# A nanobody against a bacterial GIY-YIG nuclease family protein

The site on this bacterial GIY-YIG nuclease family protein is chemically mixed. Its strands, helices and loops place hydrophobic and aromatic side chains among small polar groups, exposed backbone and long, positively charged side chains. A binder has to cover the greasy parts without burying polar atoms that have no partner. All structures and binding outcomes described here are computed, and none has been measured.

Target sequence: MYYVYILQSKKNQSLYIGYTTDIEKRLTEHNSGKSQATRPFRPYELIYYEAFVNMKDAKSREEYLKSGWGRRTINKMLKNYFL

Starting nanobody, 117 residues: EVQLVESGGGLVQPGGSLRLSCVGSGRMDRVQFMGWYRQAPGQEPEFLARIFWNGRTNYADSVKGRFTISRDLAKSTVYLQMDYLKPEDTAVYYCNALHFNSNREAWGQGTQVTVSS

Folding the sequences together gives this model.
Amino acid sequence: MYYVYILQSKKNQSLYIGYTTDIEKRLTEHNSGKSQATRPFRPYELIYYEAFVNMKDAKSREEYLKSGWGRRTINKMLKNYFL
Amino acid sequence: EVQLVESGGGLVQPGGSLRLSCVGSGRMDRVQFMGWYRQAPGQEPEFLARIFWNGRTNYADSVKGRFTISRDLAKSTVYLQMDYLKPEDTAVYYCNALHFNSNREAWGQGTQVTVSS
Repeated sequence: MYYVYILQSKKNQSLYIGYTTDIEKRLTEHNSGKSQATRPFRPYELIYYEAFVNMKDAKSREEYLKSGWGRRTINKMLKNYFL
Repeated sequence: EVQLVESGGGLVQPGGSLRLSCVGSGRMDRVQFMGWYRQAPGQEPEFLARIFWNGRTNYADSVKGRFTISRDLAKSTVYLQMDYLKPEDTAVYYCNALHFNSNREAWGQGTQVTVSS
């Protein structure tokens, strides 16, 4: 399975949107400081993920969620979490 | 590639109010949050408030109930309303911003706030 996920920083509540084949391993890598993209704002919490059978579908979804249109989708699908 | 310019600082008496403005330019459509920090001489920088793309806000405990962050999206501007000011609020106030997918915050040059009789 191919996963698209959303993390939230406990430090500044910023979101990070990523792609992986192993969510648990990837979250550990982020929080251990192995990823430059997330290192300054650790620790992170996993707040959402989606699973795809096809890698290209997962990559397209990651790209969408990072877009301006995707920001509206995130706000809608996590409405109660952001209250 | 966001440029931030603070304004509205100045001298105010204890118990007074002041509103700071932060005008952003550049790629403002990708901003995830904007916020405010302050630094007094000889002190570490202190987080004050943050407002996110979806309108949610966070406040430091030290300023809850006295400071209010707000925004005007059409003007690409974020405000910090500061009420019941105390001499301890004297500092340089900085605006910051973070883009989606960035690990680096942008900062303004700061505006001085002095609370004195």

Residues are numbered sequentially along each chain, not by an antibody scheme. In the starting model, CDR1 meets the target's Ser14, Leu15 and Arg71. CDR2 spans the target's Asn12 and Gln13 and its helical Asn75 and Phe82, while CDR3 reaches the target's Ala37, Phe41 and Arg71. Each mutant is made from and compared with the current lead, initially the starting nanobody.

## CDR3 and the target's Phe41 and Arg71

Mutating leucine 98 to tyrosine in CDR3 is predicted to make binding worse. Leu98 rests against the target's Phe41, and the tyrosine mutant cannot be placed on the target with confidence. One possible reason is that the hydroxyl finds no partner in this nonpolar contact.

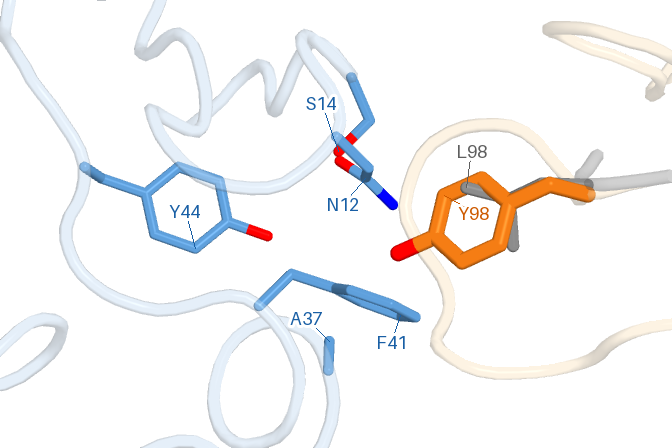
Leucine 98 to tyrosine near target Ser14 and Phe41, with the old side chain gray, the new one orange and target residues blue. These views use one predicted model apiece and draw its polar contacts as dashes; the text counts only contacts that most of the models share.

A mutant combining asparagine 103 to glutamine with glutamate 105 to methionine ranks far lower. In the lead, Asn103 hydrogen-bonds to the backbone of target Gln36 and lies against target Ala37 and Pro40, while Glu105 contacts target Phe41. No reliable complex emerges for the mutant. A longer amide could overshoot its backbone partner, but the two CDR3 mutations cannot be judged separately.

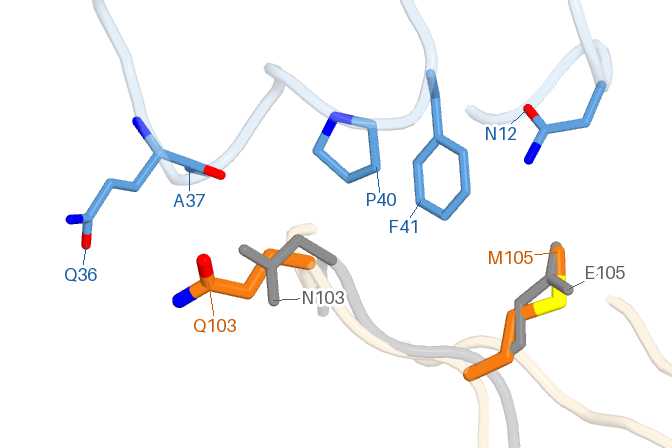
Asparagine 103 to glutamine and glutamate 105 to methionine beside target Gln36, Ala37, Pro40 and Phe41.

Arginine 30 to leucine in CDR1, together with arginine 104 to glutamate in CDR3, leaves the ranking about the same. Position 30 only grazes the target's Arg71 with either side chain, and position 104 loses a faint contact with the target's Phe41. Neither mutation is kept.

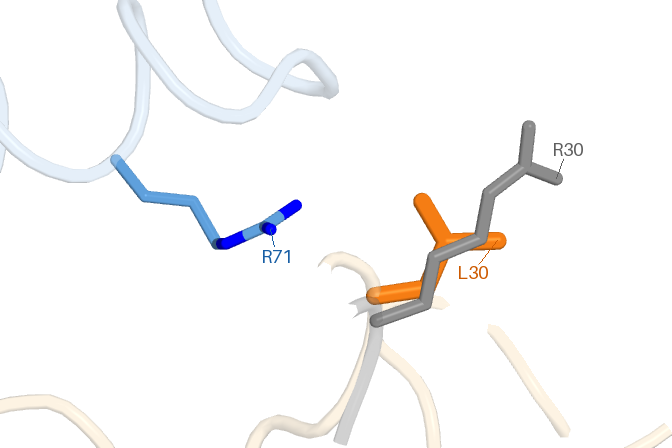
Arginine 30 to leucine near target Arg71.

The CDR3 combination of leucine 98 to glutamate, asparagine 101 to leucine and arginine 104 to threonine is predicted to bind far worse. The lead's Asn101 and Arg104 only brush target Lys66 and Phe41, respectively, whereas Leu98 sits firmly against that phenylalanine. The mutant's pose is uncertain. Burying a carboxylate beside an aromatic face is a plausible cost, though it is not tested alone.

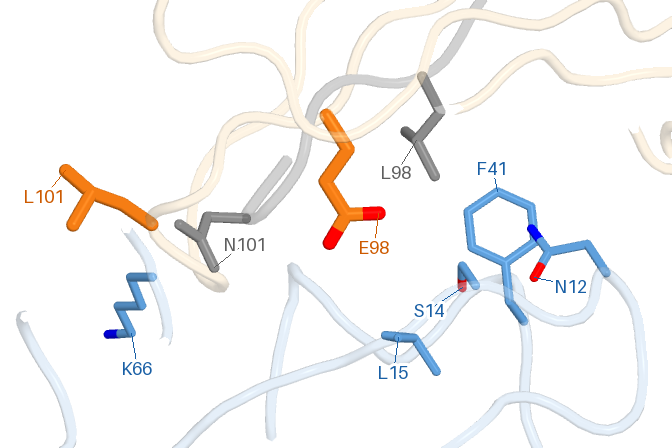
Asparagine 101 to leucine and leucine 98 to glutamate, with target Ser14, Leu15, Phe41 and Lys66.

Changing phenylalanine 100 to tyrosine in CDR3 is expected to hurt. Phe100 lies against the target's Arg71, a pairing that suits an aromatic ring, and with tyrosine the model settles on no dependable pose. Since the only addition is a hydroxyl, the site may disfavor a polar group at the ring's tip.

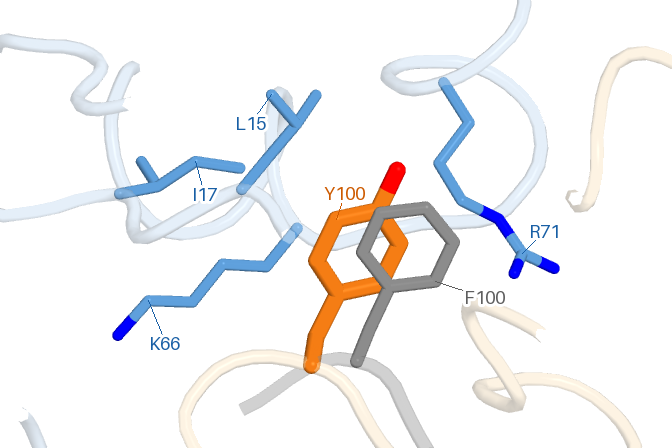
Phenylalanine 100 to tyrosine among target Leu15, Ile17, Lys66 and Arg71.

With asparagine 103 to threonine, the nanobody ranks lower. Thr103 still touches target Ala37 but loses the hydrogen bond to the target's Gln36 backbone and the contact with its Pro40. As glutamine also appears in a lower-ranked mutant, asparagine's particular reach and amide geometry seem to matter here.

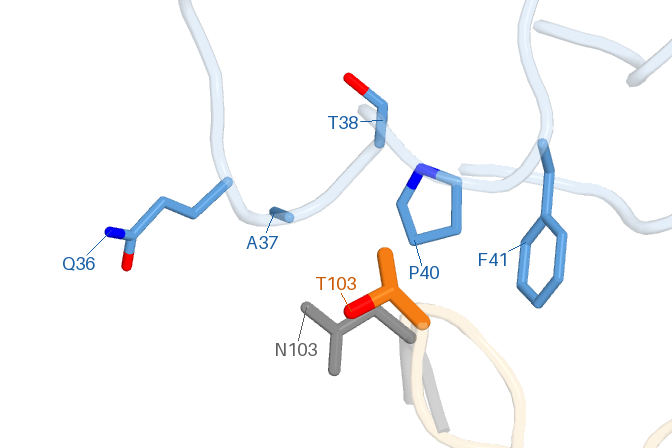
Asparagine 103 to threonine beside target Gln36, Ala37 and Pro40.

Pairing arginine 50 to tyrosine in CDR2 with phenylalanine 100 to methionine in CDR3 gives worse predicted binding. The lead's Arg50 contacts target Asn12, and its Phe100 contacts target Arg71, but the mutant's placement is too uncertain to read. Methionine has no flat ring to offer an arginine, although either mutation could be responsible.

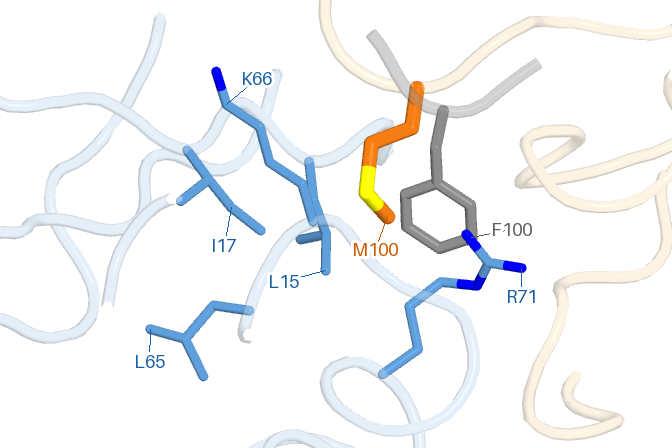
Phenylalanine 100 to methionine among target Leu15, Ile17, Lys66 and Arg71.

## The loops around the target's Gln13, Leu15 and Arg71

Histidine 99 to glycine in CDR3 makes little difference to the ranking. Neither residue has a lasting contact with the target, so this side chain appears dispensable. The current lead stays as it is.

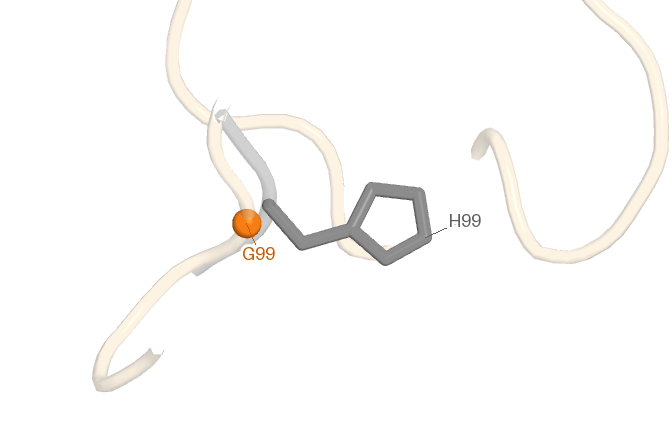
Histidine 99 to glycine, with no target residue close enough to be drawn.

Asparagine 58 to alanine in CDR2 is expected neither to help nor to hurt. It removes a glancing contact with the target's Gln13 that apparently contributes little, and it is not carried forward.

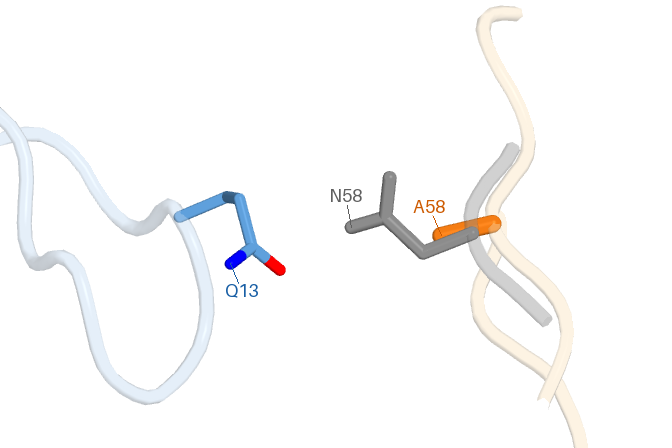
Asparagine 58 to alanine near target Gln13.

The CDR1 mutant aspartate 29 to asparagine ranks about level with the current lead and is also set aside. Both residues hydrogen-bond to the target's Arg71 through their own backbone. That would explain why losing a negative charge so near an arginine has little effect.

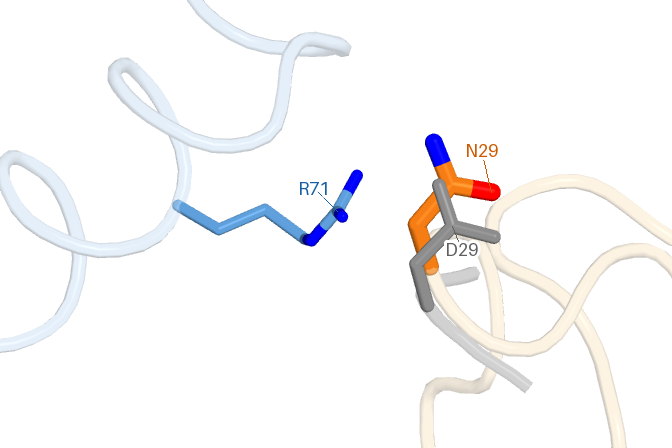
Aspartate 29 to asparagine beside target Arg71.

Shortening glutamine 32 to asparagine in CDR1 is predicted to weaken binding. Gln32 lies along target Ser14 and Leu15 and hydrogen-bonds to the backbone of that leucine. Asn32 keeps the bond and the serine contact but no longer packs against the leucine. The binder's Trp53 gains contacts with target Ile74 and Asn75, which evidently do not compensate. Glutamine's extra methylene seems to let one residue both bond and pack.

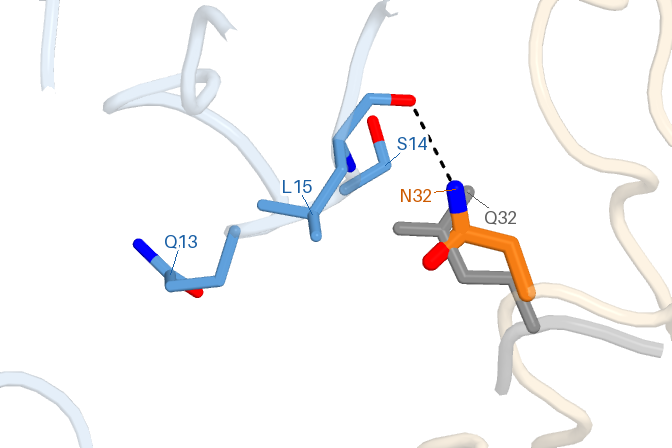
Glutamine 32 to asparagine along target Gln13, Ser14 and Leu15.

## The target's strands and the Ala37 region

A CDR3 mutant carrying histidine 99 to glutamate and phenylalanine 100 to tryptophan ranks higher and becomes the current lead. Trp100 keeps the contact with target Arg71 and also reaches target Leu15 and Ile17, while the binder's Asn103 now rests against target Gln36. Glu99, like the histidine, stays clear of the target. The indole is the likelier contributor, since it adds a broad hydrophobic surface without tyrosine's hydroxyl, but the mutations are not separated and both are kept.

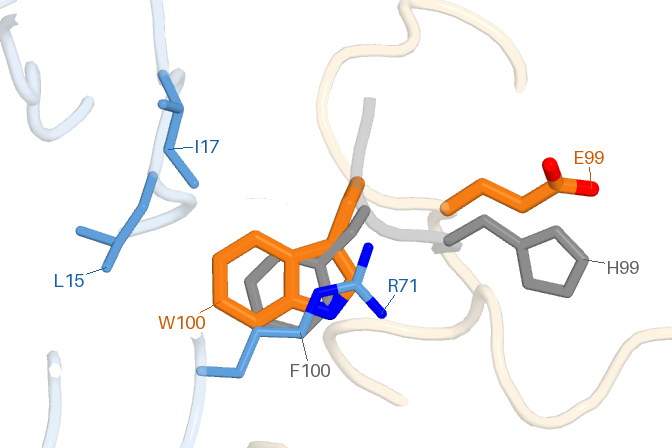
Phenylalanine 100 to tryptophan and histidine 99 to glutamate, with target Leu15, Ile17 and Arg71.

Aspartate 29 to phenylalanine in CDR1, with asparagine 101 to serine and serine 102 to lysine in CDR3, is expected to hurt. Phe29 preserves the backbone bond to target Arg71. In the new lead, Asn101 contacts target Tyr16 and hydrogen-bonds to the backbone of target Ile17, and serine does neither. Lys102 skims target Ala37 but loses the serine's faint contact with target Phe41.

Elsewhere, the binder's Asn103 moves from target Gln36 and Pro40 toward target Phe41 and the Ala37 backbone, and the binder's Arg56 gains a bond to the target's Phe82 backbone. With so much moving, no single cause stands out.

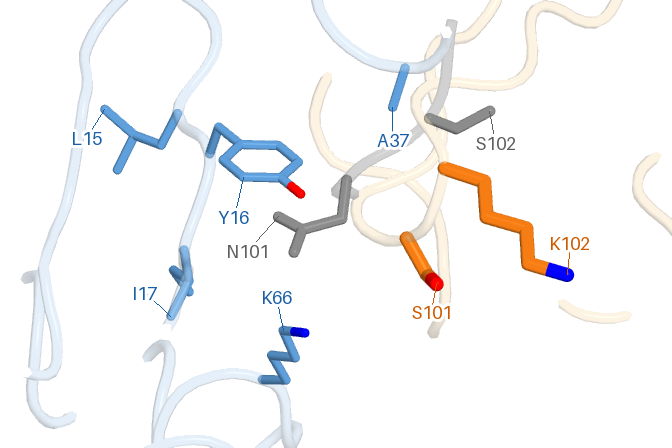
Asparagine 101 to serine and serine 102 to lysine near target Tyr16, Ile17, Ala37 and Lys66.

Phenylalanine 52 to leucine in CDR2 ranks far lower. Leu52 still contacts the target's Gln13, and the binder's Asn103 even gains a contact with the target's Phe41, so the contacts do not explain the drop. The flat ring may cover the glutamine better or help hold CDR2 in shape.

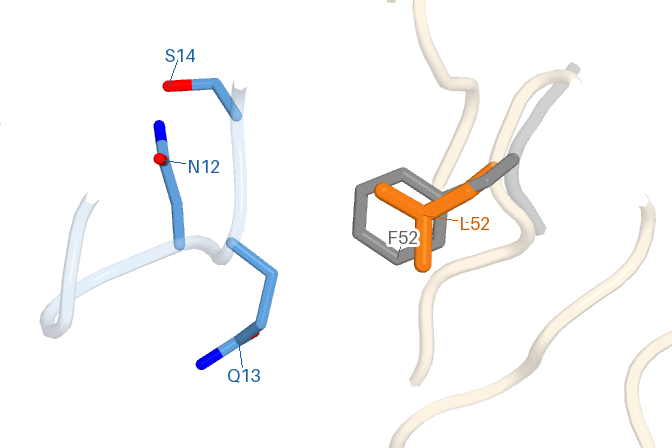
Phenylalanine 52 to leucine beside target Asn12, Gln13 and Ser14.

Arginine 30 to leucine, this time alone, is predicted to bind better and joins the current lead. Position 30 still makes only marginal contact with target Arg71. The visible change is in CDR3, where Asn103 leaves target Gln36 and Pro40, lies against target Phe41, and hydrogen-bonds to the target's Ala37 backbone and Tyr44.

Removing a positive charge near the target's arginine could be favorable, but the same mutation gives no gain in the earlier pairing with arginine 104 to glutamate. Its benefit therefore seems to depend on the surrounding sequence.

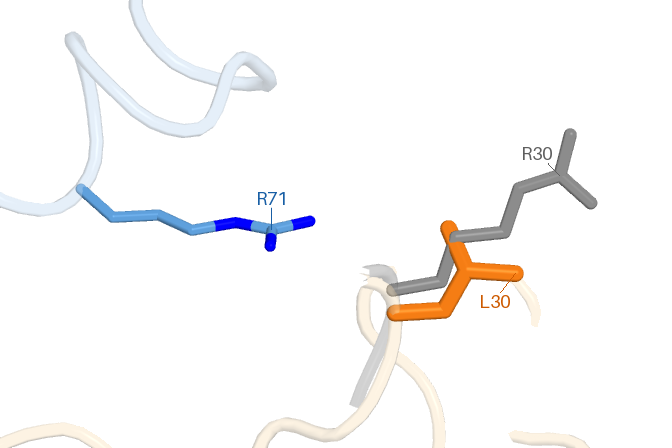
Arginine 30 to leucine near target Arg71.

## The target's Ser14, Phe41 and Phe82

Combining arginine 56 to serine in CDR2 with leucine 98 to phenylalanine in CDR3 leaves predicted binding about unchanged. Ser56 gives up the arginine's contact with target Phe82, while Phe98 keeps the contact with target Phe41 and extends to target Ser14. A loss and a gain may cancel, or both may be small. The pair is not kept, but it suggests that position 98 has room for a ring without a hydroxyl.

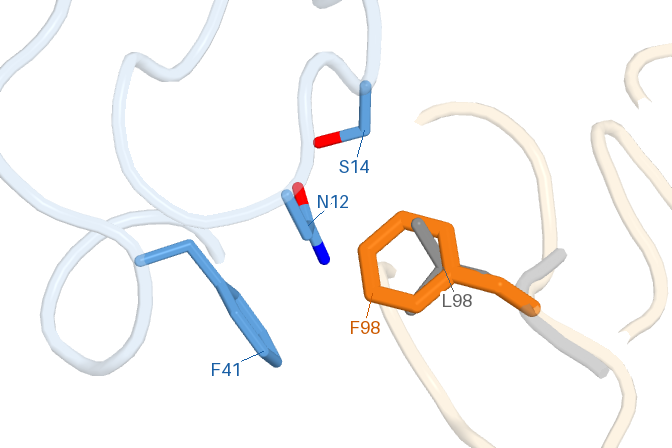
Leucine 98 to phenylalanine with target Asn12, Ser14 and Phe41.

Phenylalanine 33 to isoleucine in CDR1, leucine 98 to phenylalanine and asparagine 101 to aspartate together rank higher, and all three enter the current lead. Ile33 retains the contact with target Ser14 but drops the one with target Asn12. Phe98 again spans target Ser14 and Phe41. Asp101 trades target Tyr16 and Ile17, including the backbone bond, for target Lys66, and the binder's Trp100 loses contact with target Leu15.

A carboxylate suits a neighboring lysine, and a smaller residue 33 may make room for Phe98, though no mutation can take the credit alone. The gain does indicate that the backbone bond from position 101 is not essential.

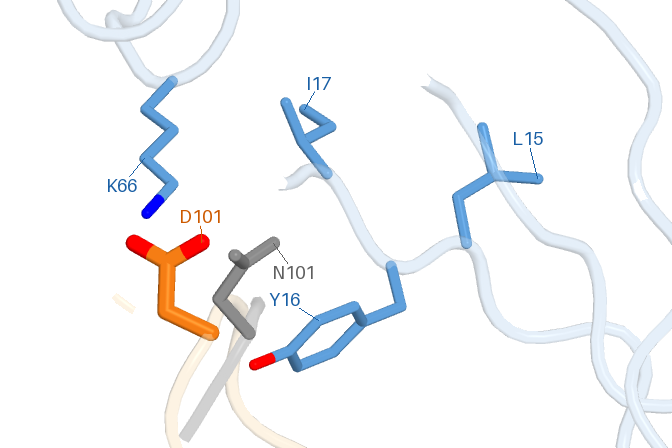
Asparagine 101 to aspartate among target Leu15, Tyr16, Ile17 and Lys66.

Tryptophan 53 to tyrosine in CDR2 plus glutamate 105 to tryptophan in CDR3 is expected to hurt greatly. In the lead, Trp53 bridges target Leu15 and Phe82, and Glu105 lies against target Phe41. The mutant yields no trustworthy pose. Tyrosine may be too small and polar for that bridge, or tryptophan may crowd position 105.

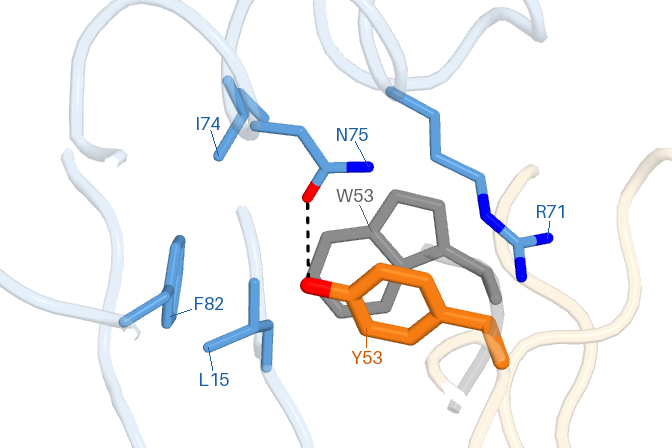
Tryptophan 53 to tyrosine among target Leu15, Ile74, Asn75 and Phe82.

Mutating isoleucine 33 to threonine gives far worse predicted binding. Thr33 loses the contact with target Ser14. New hydrogen bonds, from binder Arg50 to target Gln13 and from binder Trp53 to the target's Arg71 backbone, do not make up for it. Both phenylalanine and isoleucine reach the serine, so position 33 appears to need enough nonpolar bulk, even opposite a polar residue.

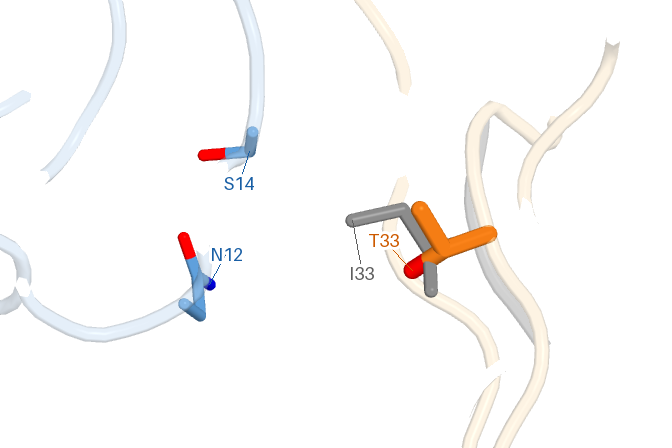
Isoleucine 33 to threonine near target Asn12 and Ser14.

## What this target wants from a binder

The best design overall carries Leu30, Ile33, Phe98, Glu99, Trp100 and Asp101. It ranks far higher than the starting nanobody, and its interface is predicted with confidence.

Final sequence: EVQLVESGGGLVQPGGSLRLSCVGSGRMDLVQIMGWYRQAPGQEPEFLARIFWNGRTNYADSVKGRFTISRDLAKSTVYLQMDYLKPEDTAVYYCNAFEWDSNREAWGQGTQVTVSS

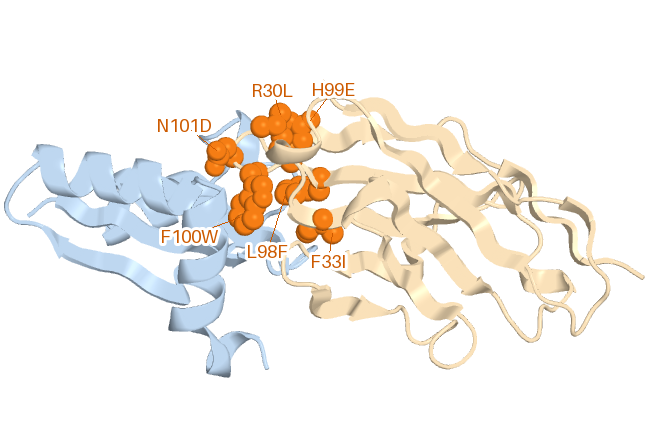
The whole final complex, with the target pale blue, the binder pale orange and side chains that differ from the start as orange spheres.

The predictions favor hydrophobic side chains across the site: isoleucine or phenylalanine at binder position 33 against target Ser14, phenylalanine at 52 against target Gln13, and phenylalanine or leucine at 98 against target Phe41. The best design also sets Trp100 against target Arg71 and keeps Trp53 across target Leu15 and Phe82, although neither tryptophan is tested in isolation.

Polar contacts appear to depend on reach. The models favor the binder's Gln32 along target Leu15 and its Asn103 beside target Ala37, and they accommodate Asp101 next to target Lys66. Leucine is preferred to arginine at binder position 30 in the later background, while positions 58 and 99 tolerate small residues and position 29 contributes through its backbone.

The predictions argue against tyrosine at binder positions 98 and 100, threonine at 33 and 103, asparagine at 32 and leucine at 52. Both mutants that replace the binder's Glu105 with a hydrophobic residue rank far lower, so that substitution also deserves caution, although each carries a second mutation.